# Reshaping a nanobody against a Neisseria gonorrhoeae transcriptional regulator

The surface that the nanobody covered was built mostly from β-strands, with a hydrophobic middle and polar, charged margins. It belonged to a Cro/Cl family transcriptional regulator from Neisseria gonorrhoeae, possibly represented here by a single domain. Nothing was measured at the bench: every structure and binding effect below was a computational prediction.

Target: MDYVTVAAAWAREKLGGNLNKIQVITARGDSMEPTIENGDVMFVDTAVEAFDGDGLYLLWYIDGLKAKRLQSTVGGGLMIISDNSSYRTETVRGEDLNAVRIIGRIRGAWRLSQF

Starting nanobody: QVKLQESGGGLVQPGGSLRLSCASSVPLSDFITLGWYRQAPGKQRELVAGIISYDIQPYADSVKGRFTISRDDAKNTVFLQMNSLTTEDTAVYYCNAGPDADASGGHYWGQGTQVTVSS

Co-folded model of the target and the binder:
């Protein structure tokens, strides 16, 4: 069991007020480069279980867990965006919205730079 | 060469119970995600239940309160306890495990176990 210890005032400023619902998950892969890079430590607000505005979310797809940018559309659908332009944007609407489960909103990430 | 092997499927009457098992050839701690998926004839494969790290356990709305996912790290086994089964639960159930939070690749699937709920 591993932990990251931070000052509470800093955590509230950067991550919001409900720290007991913040989960720490290491990012793997490249679909959100350069915004989130492989090995970044993501801070995920799991109190958010539904779309609550454009931003970065942790999603559970058919084949696992993915970090994506979500954006609403004028027509009532949801764009699922990879910040890495090598990946295609998907748009889901209607019953297809049930194919994606929101695990939480990504509030921030830490990146360890190696020298 | 990670291998996942499901067992415990079968024929059961409505209202009955089954417990599915998924044995892993490597420690479960090698994975960030563990999950059970199902695919009914003519339908897309859907997430039934998952474990993300240790603290996050999403369930499909249709199974919430009836199904329970669990893990036994000493046995390298993931379980799905299925209670109060209905005919809509009839499907092939697949175990899935992944080492990362961006499933661009590297996920592992079992071959599936059939669950049939009929009177």
């Amino acid at each position: 069991m591993d932990y990251v210890t931070v000052a509470a005032a800093w955590a509230r400023e950067k991550l919001g007020g409900n720290l007991n619902k913040i989960q720490v998950i290491t990012a793997r892969g490249d679909s959100m480069e350069p915004t989130i890079e492989n090995g970044d430590v993501m801070f995920v607000d799991t109190a958010v279980e539904a779309f609550d505005g454009d931003g970065l979310y942790l999603l559970w797809y058919i084949d696992g867990l993915k970090a994506k940018r979500l954006q609403s559309t004028v027509g009532g659908g949801l764009m699922i965006i990879s910040d890495n332009s090598s990946y295609r944007t998907e748009t889901v609407r209607g019953e297809d919205l049930n194919a994606v489960r929101i695990i939480g909103r990504i509030r921030g990430a830490w990146r360890l730079s190696q020298f | 060469q990670v291998k996942l092997q499901e067992s415990g499927g079968g024929l059961v009457q409505p209202g009955g119970s089954l417990r599915l098992s998924c044995a892993s050839s490597v420690p479960l701690s090698d994975f960030i995600t563990l999950g059970w998926y199902r695919q009914a004839p003519g339908k897309q494969r859907e997430l039934v239940a998952g474990i993300i790290s240790y603290d996050i356990q999403p369930y499909a709305d249709s199974v919430k309160g009836r199904f329970t996912i669990s893990r036994d790290d000493a046995k390298n086994t993931v379980f799905l306890q299925m209670n109060s089964l209905t005919t809509e639960d009839t499907a092939v159930y697949y175990c899935n495990a992944g080492p990362d939070a961006d499933a661009s690749g590297g996920h592992y699937w079992g071959q599936g176990t059939q669950v049939t709920v009929s009177s």

Residues were numbered sequentially along each chain, without an antibody numbering scheme. At the outset, the binder's CDR2 loop and nearby framework lay over the target's Trp60, Leu65 and Ile103, while CDR3 reached the target's Arg28 and Ser31. Each mutant carried several swaps in the binder and was compared with its parent, the best design up to that point.

## T33S and L34P

Both swaps fell in CDR1, where Thr33 rested on the target's Leu65 and Leu34 grazed its Trp60. The pair was predicted to be neutral for binding, and the parent was kept. Ser33 still reached Leu65, whereas Pro34 made no lasting contact. The threonine methyl and the marginal leucine contact apparently contributed little.

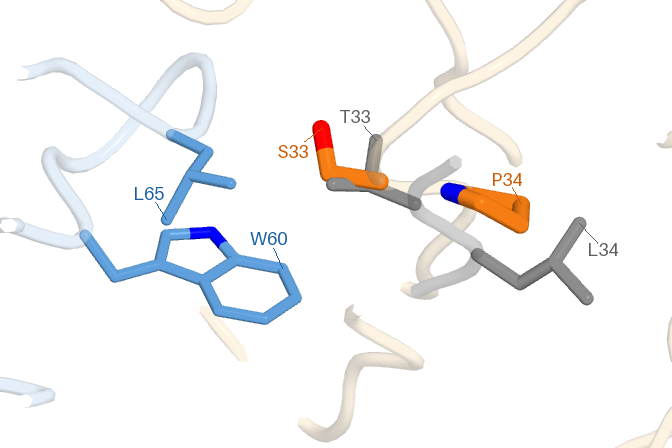
T33S and L34P beside target Trp60 and Leu65, with old side chains gray, new ones orange and target residues blue. Dashes in these pictures mark polar contacts in a single prediction; the discussion ignores those that don't recur across predictions.

## I52M, I56L, P99I and A101Y

In CDR2, Ile52 lay against target Trp60, Leu65 and Ile103, and Ile56 against Gln23, Thr46 and Ile103. In CDR3, Pro99 brushed target Arg28, while Ala101 touched Leu65 and formed a backbone hydrogen bond with Lys66. Modelled binding showed no change from the parent, which stayed.

Met52 traded Ile103 for Ile25 and Leu58, and Leu56 lost Gln23. Tyr101 spread along target residues 25 to 28 but gave up the Lys66 bond. Gains and losses may have cancelled.

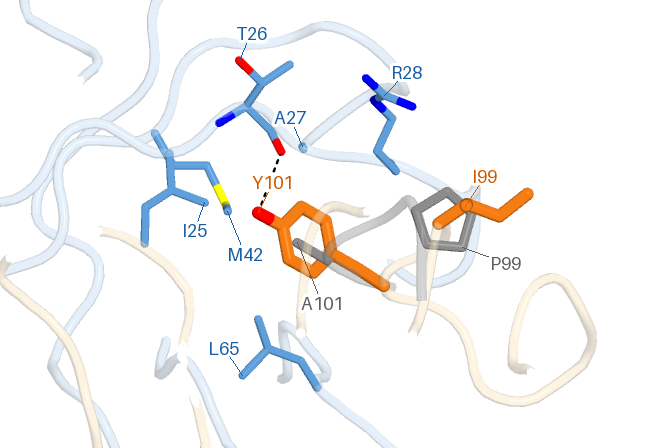
A101Y and P99I near target Ile25, Arg28 and Leu65.

## P58M and D102Y

Pro58 in CDR2 sat on target Trp60 and Ile103. Asp102 in CDR3 hydrogen-bonded to target Ser31 and, through its backbone, to Arg28. The mutant was predicted to underperform the parent and was dropped. It could not be placed reliably on the target, so its contacts offered no explanation.

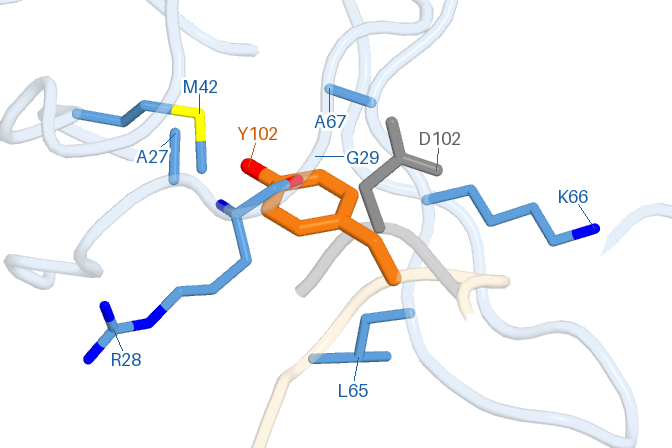
D102Y near target Arg28, Leu65 and Lys66.

## I56L and D102Y

The same tyrosine swap at Asp102 was next paired with leucine in place of Ile56, the neighbor of target Gln23, Thr46 and Ile103. This combination was predicted to be neutral for binding and was not adopted.

Leu56 retained only Thr46, and Tyr102 merely skimmed Arg28, although binder Ile32 now packed against that arginine. The aspartate's hydrogen bonds were evidently dispensable here, which cast suspicion on P58M in the previous mutant.

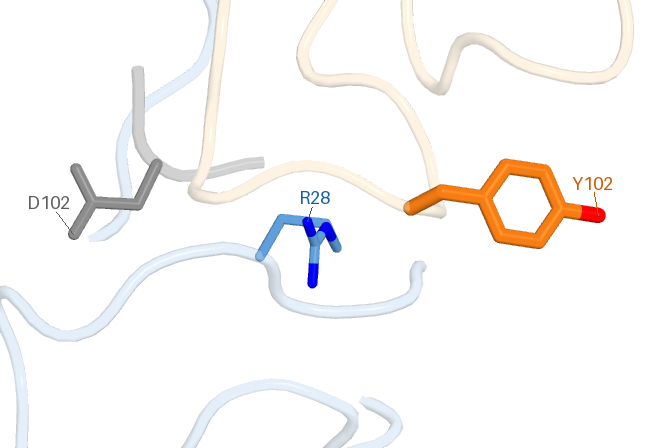
D102Y beside target Arg28, with the old binder superimposed on the new pose.

## G50V and A101I

Gly50 in CDR2 scarcely reached target Trp60, and Ala101 met Leu65 and the Lys66 backbone. In the prediction, the mutant improved on its parent and replaced it.

Val50 packed against Trp60, and Ile101 against Ala27, Leu65 and Lys66. Binder Tyr37 lost its hydrogen bond to Trp60, and binder Asp61 its salt bridge to target Arg101. Filling space beside hydrophobic residues probably outweighed these losses, though neither swap could be credited alone.

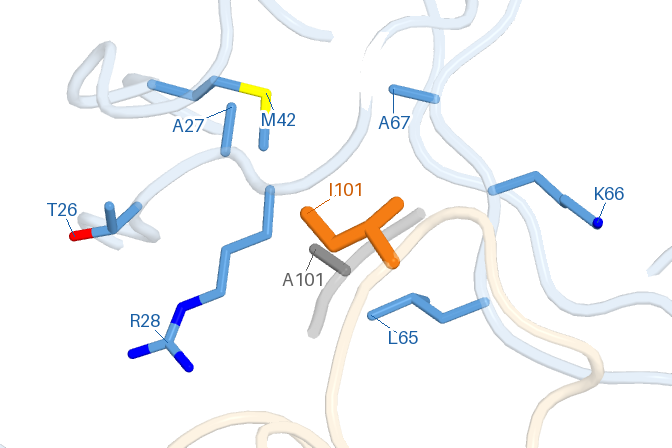
A101I among target Ala27, Leu65 and Lys66.

## S53K and S104G

Ser53 in CDR2 lightly touched target Met1, Val24 and Ile25, while Ser104 in CDR3 had no regular partner. The mutant was computed to bind less well than the parent and was discarded.

Lys53 did form a salt bridge with target Asp2. An exposed ion pair often gains little over hydration, however, and glycine may have loosened CDR3.

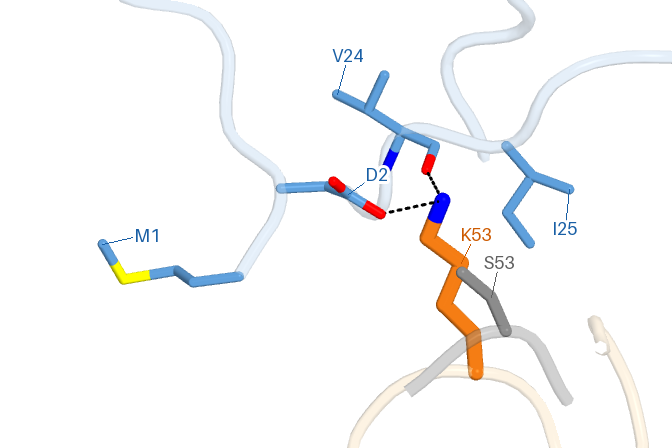
S53K near target Met1, Asp2, Val24 and Ile25.

## I52V and I101V

Ile52, against target Leu65 and Ile103, and Ile101, against Ala27, Leu65 and Lys66, were each shortened by one carbon. The swaps were predicted to be detrimental to binding and were not kept.

Val52 held the same partners, while Val101 exchanged Ala27 for Met42. The smaller side chains probably filled the space around Leu65 less completely.

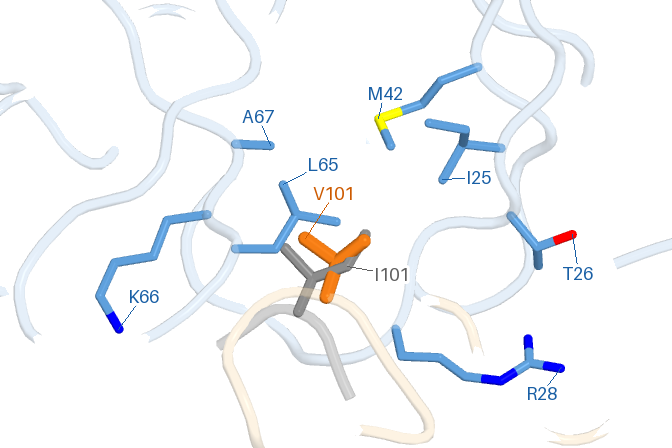
I101V near target Met42, Leu65 and Lys66.

## P58E, Y59V, D102S and G105L

Pro58 leaned on target Arg101 and Ile103, and the backbone of Tyr59 hydrogen-bonded to that arginine. Asp102 bonded to target Ser31, and Gly105 had no stable contact. The prediction was a regression, so the parent remained. No trustworthy pose emerged, leaving the cause unresolved among the swaps.

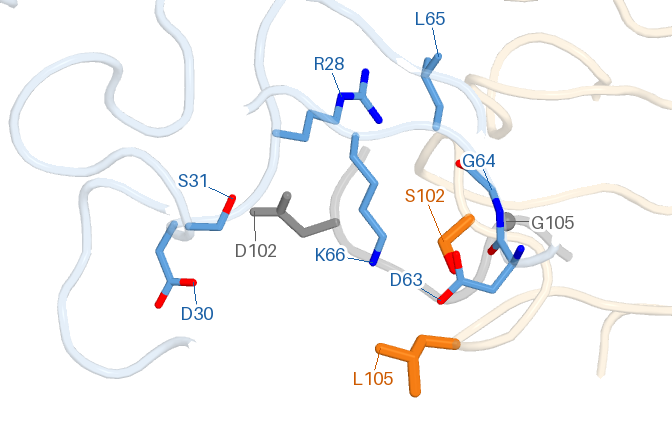
D102S and G105L near target Ser31, Asp63 and Leu65, with the mutant superimposed on the parent's pose.

## I32V and I101L

Ile32 in CDR1 lay along target Arg28, and Ile101 touched Ala27, Leu65 and Lys66. This mutant was expected to underperform the parent and was set aside.

Val32 kept Arg28. Leu101 lost Lys66 but gained Met42 and Arg28, including a backbone hydrogen bond to the latter. These contacts did not explain the decline, though leucine's different branching or the smaller valine might have fitted less snugly.

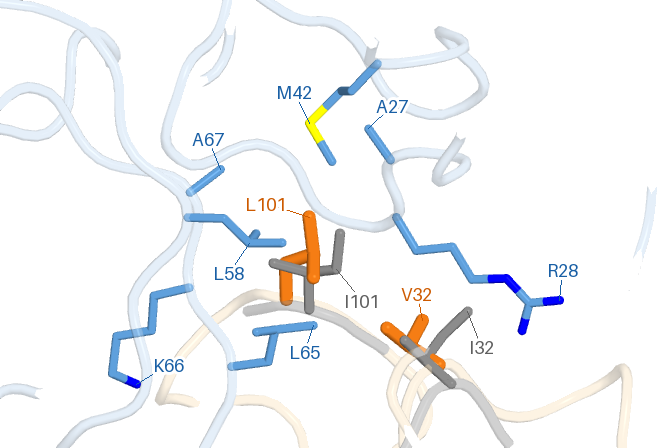
I101L and I32V near target Ala27, Arg28, Met42 and Leu65.

## Y54Q and D55T

In CDR2, Tyr54 rested on target Met1 and Asp55 just reached Gln23. The swaps were predicted to leave binding about the same, and the parent stood. Gln54 let go of Met1, while Thr55 hydrogen-bonded to Gln23, plausibly an even trade at the rim.

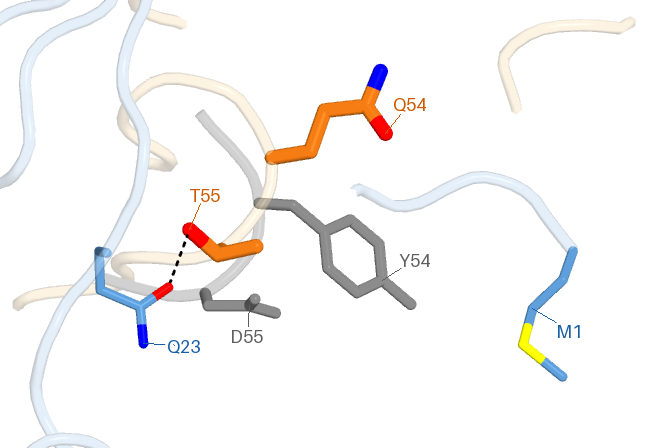
D55T and Y54Q beside target Met1 and Gln23.

## P99A and G105N

In CDR3, Pro99 made glancing contact with target Arg28, and Gly105 had no consistent partner. Computed binding was essentially unchanged, and neither swap was retained.

Ala99 formed a backbone hydrogen bond to Arg28, while Asn105 stayed unengaged. The added flexibility of a loop without its proline may have offset the new bond.

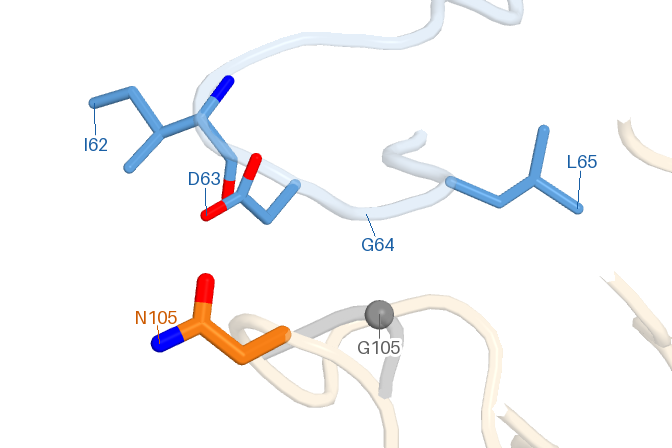
G105N near target Asp63, Gly64 and Leu65.

## I32V and D102E

Ile32, on target Arg28, was shortened, and Asp102, bonded to target Ser31, was lengthened without changing its charge. The mutant was predicted to fall behind the parent and was rejected. Its pose was too uncertain to interpret. I32V had also appeared in an earlier unfavorable mutant, so the glutamate could not be singled out.

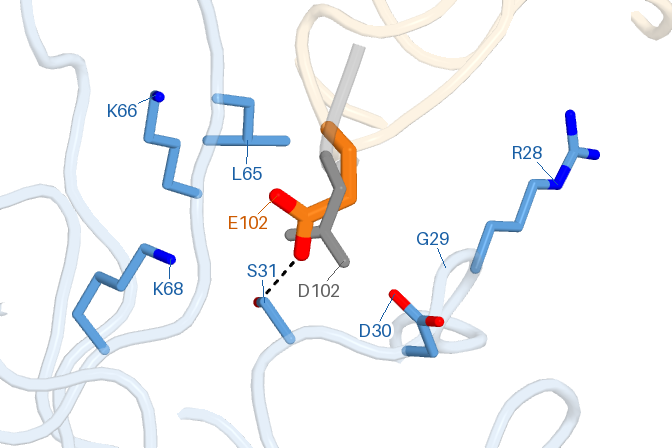
D102E near target Arg28, Ser31 and Lys66.

## I32L and S53F

Here Ile32, on target Arg28, became leucine, and Ser53, at the fringe of target Met1, Val24 and Ile25, became phenylalanine. The pair was predicted to benefit binding, and this mutant became the parent.

The binder shifted on the target. Leu32 moved onto Leu65, and Phe53 lay against Gln23, Ile25, Thr46, Leu58 and Ile103. Binder Tyr59 lost its backbone bond to target Arg101. The ring probably buried a largely nonpolar patch that serine had left open, although Leu32 and the shift may have shared the credit.

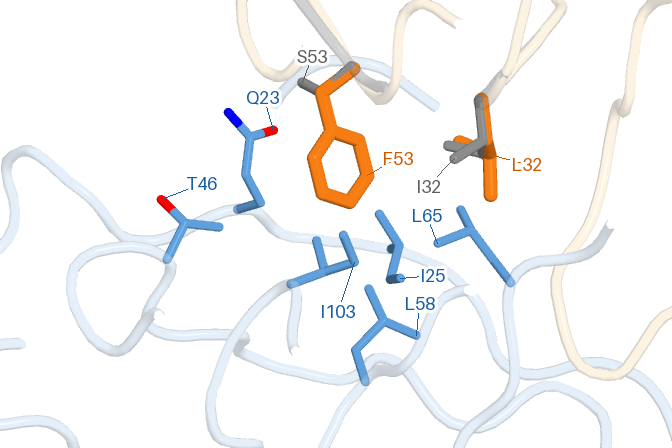
S53F and I32L among target Ile25, Leu58, Leu65 and Ile103, with the old binder superimposed on the new pose.

## V50I and D102N

Val50 packed against target Trp60, while Asp102 hydrogen-bonded to Ser31 and, backbone to backbone, to Leu65. Modelled binding regressed, and the parent was retained.

Ile50 still met Trp60. Asn102 kept the Leu65 bond but exchanged Ser31 for the backbones of Arg28 and Ala67. Crowding at Trp60 or the loss of negative charge near Arg28 could have been responsible.

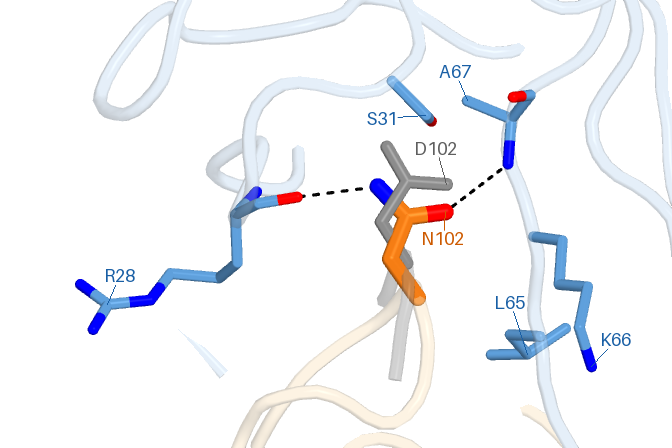
D102N near target Arg28, Ser31, Leu65 and Ala67.

## T33N, Q57I, P58V and Y59R

Thr33 touched target Trp60 and Leu65, and Pro58 touched target Arg101. Gln57 and Tyr59, flanking that proline, had no persistent contacts. The mutant was predicted to outperform the parent and took its place.

Asn33 kept only Trp60. The Ile57 backbone hydrogen-bonded to Arg101, Val58 packed on both Trp60 and Arg101, and Arg59 remained free. Binder Asp102 lost its bond to target Ser31. Isoleucine and valine favor extended backbones and may have seated this stretch better, but no swap was isolated.

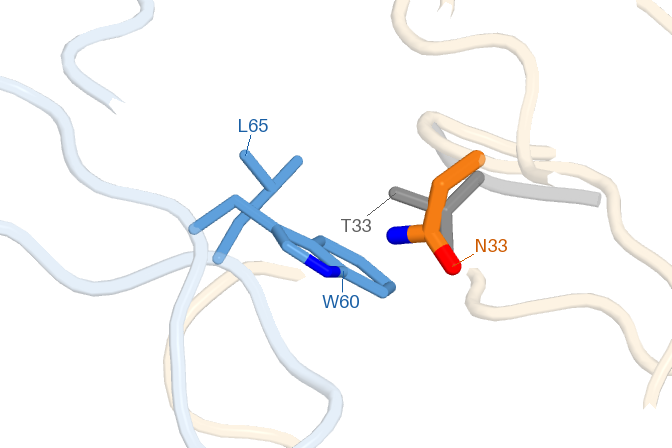
T33N beside target Trp60 and Leu65.

## V50G and V58I

Both valines packed against target Trp60, and Val58 also met Arg101. The swaps were predicted to be strongly detrimental to binding and were discarded.

Gly50 hardly reached Trp60, and Ile58 traded Arg101 for Ile103. Binder Tyr37 returned to Trp60 from target Asp63, and binder Ser29 and Leu32 lost target Met1. Removing the valine side chain probably left a gap beside the tryptophan, though Ile58 may have contributed.

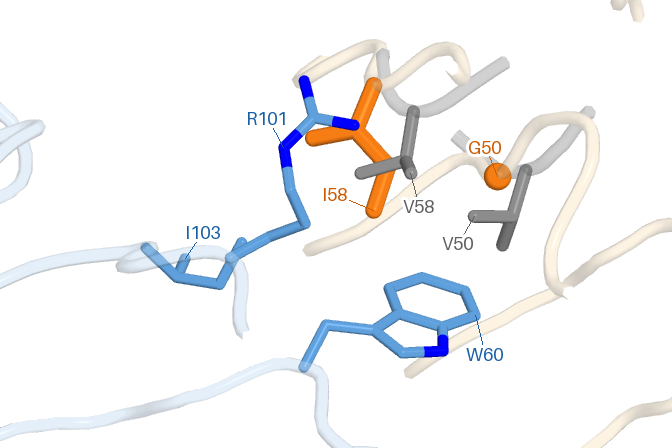
V58I and V50G around target Trp60, Arg101 and Ile103.

## V50I, F53N, D102Y and S104A

Val50 lay on target Trp60, and Phe53 covered Met1, Gln23, Ile25, Thr46, Leu58 and Ile103. Asp102 paired its backbone with target Leu65, while Ser104 was unengaged. The prediction was a large regression, and the parent was kept.

The binder shifted, with Ile50 still on Trp60. Asn53 hydrogen-bonded to Gln23 and the Val24 backbone but packed only on Ile25. Tyr102 lost the Leu65 bond and lay against Arg28, Gly29 and Ser31, and Ala104 grazed Asp63. Uncovering the patch beneath the phenylalanine was a likely cost, though the other swaps may have added to it.

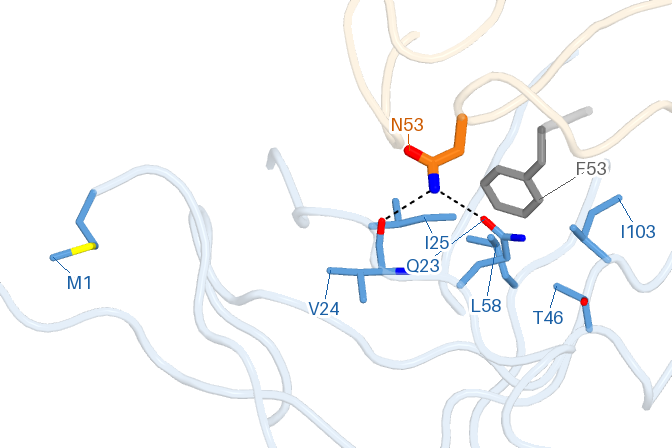
F53N among target Gln23, Val24, Ile25, Leu58 and Ile103.

## The final design and the target's preferences

The best design carried I32L, T33N, G50V, S53F, Q57I, P58V, Y59R and A101I. It was predicted to bind far better than the starting nanobody, with a confidently modelled interface.

Final nanobody: QVKLQESGGGLVQPGGSLRLSCASSVPLSDFLNLGWYRQAPGKQRELVAVIIFYDIIVRADSVKGRFTISRDDAKNTVFLQMNSLTTEDTAVYYCNAGPDIDASGGHYWGQGTQVTVSS

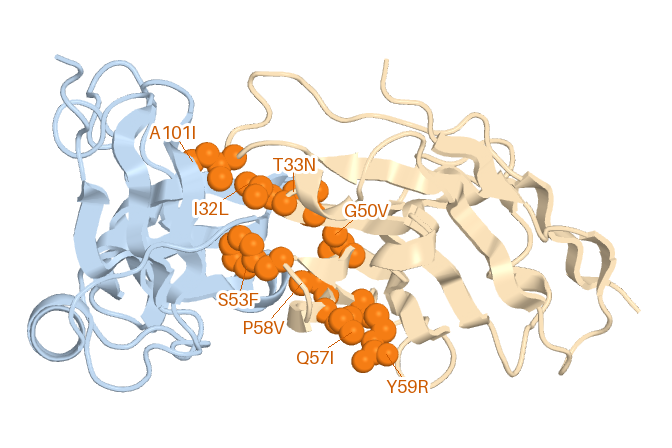
The whole final complex, with the target pale blue, the binder pale orange and the side chains that differ from the start as orange spheres.

The predictions favored well-fitted nonpolar side chains over the target's hydrophobic middle. Binder Leu47, Val50, Ile52 and Val58 surrounded target Trp60, while Leu32, Ile52 and Ile101 covered Leu65. An aromatic ring at binder position 53 suited the patch around target Ile25, Leu58 and Ile103. At the margins, binder Asp100 formed a salt bridge with target Arg28, Tyr37 hydrogen-bonded to Asp63, and the backbones of Ser29, Ile57 and Asp102 bonded to Met1, Arg101 and Leu65, respectively.

Because swaps were always grouped, the cautions were tentative. The predictions disfavored mutants that put glycine or isoleucine in place of Val50, valine at 32 or 52, lysine or asparagine at 53, methionine, glutamate or isoleucine at 58, or valine or leucine in place of Ile101. No mutant that replaced Asp102 came out ahead. Overall, the predictions favored close hydrophobic packing over extra polar bonds at the rim.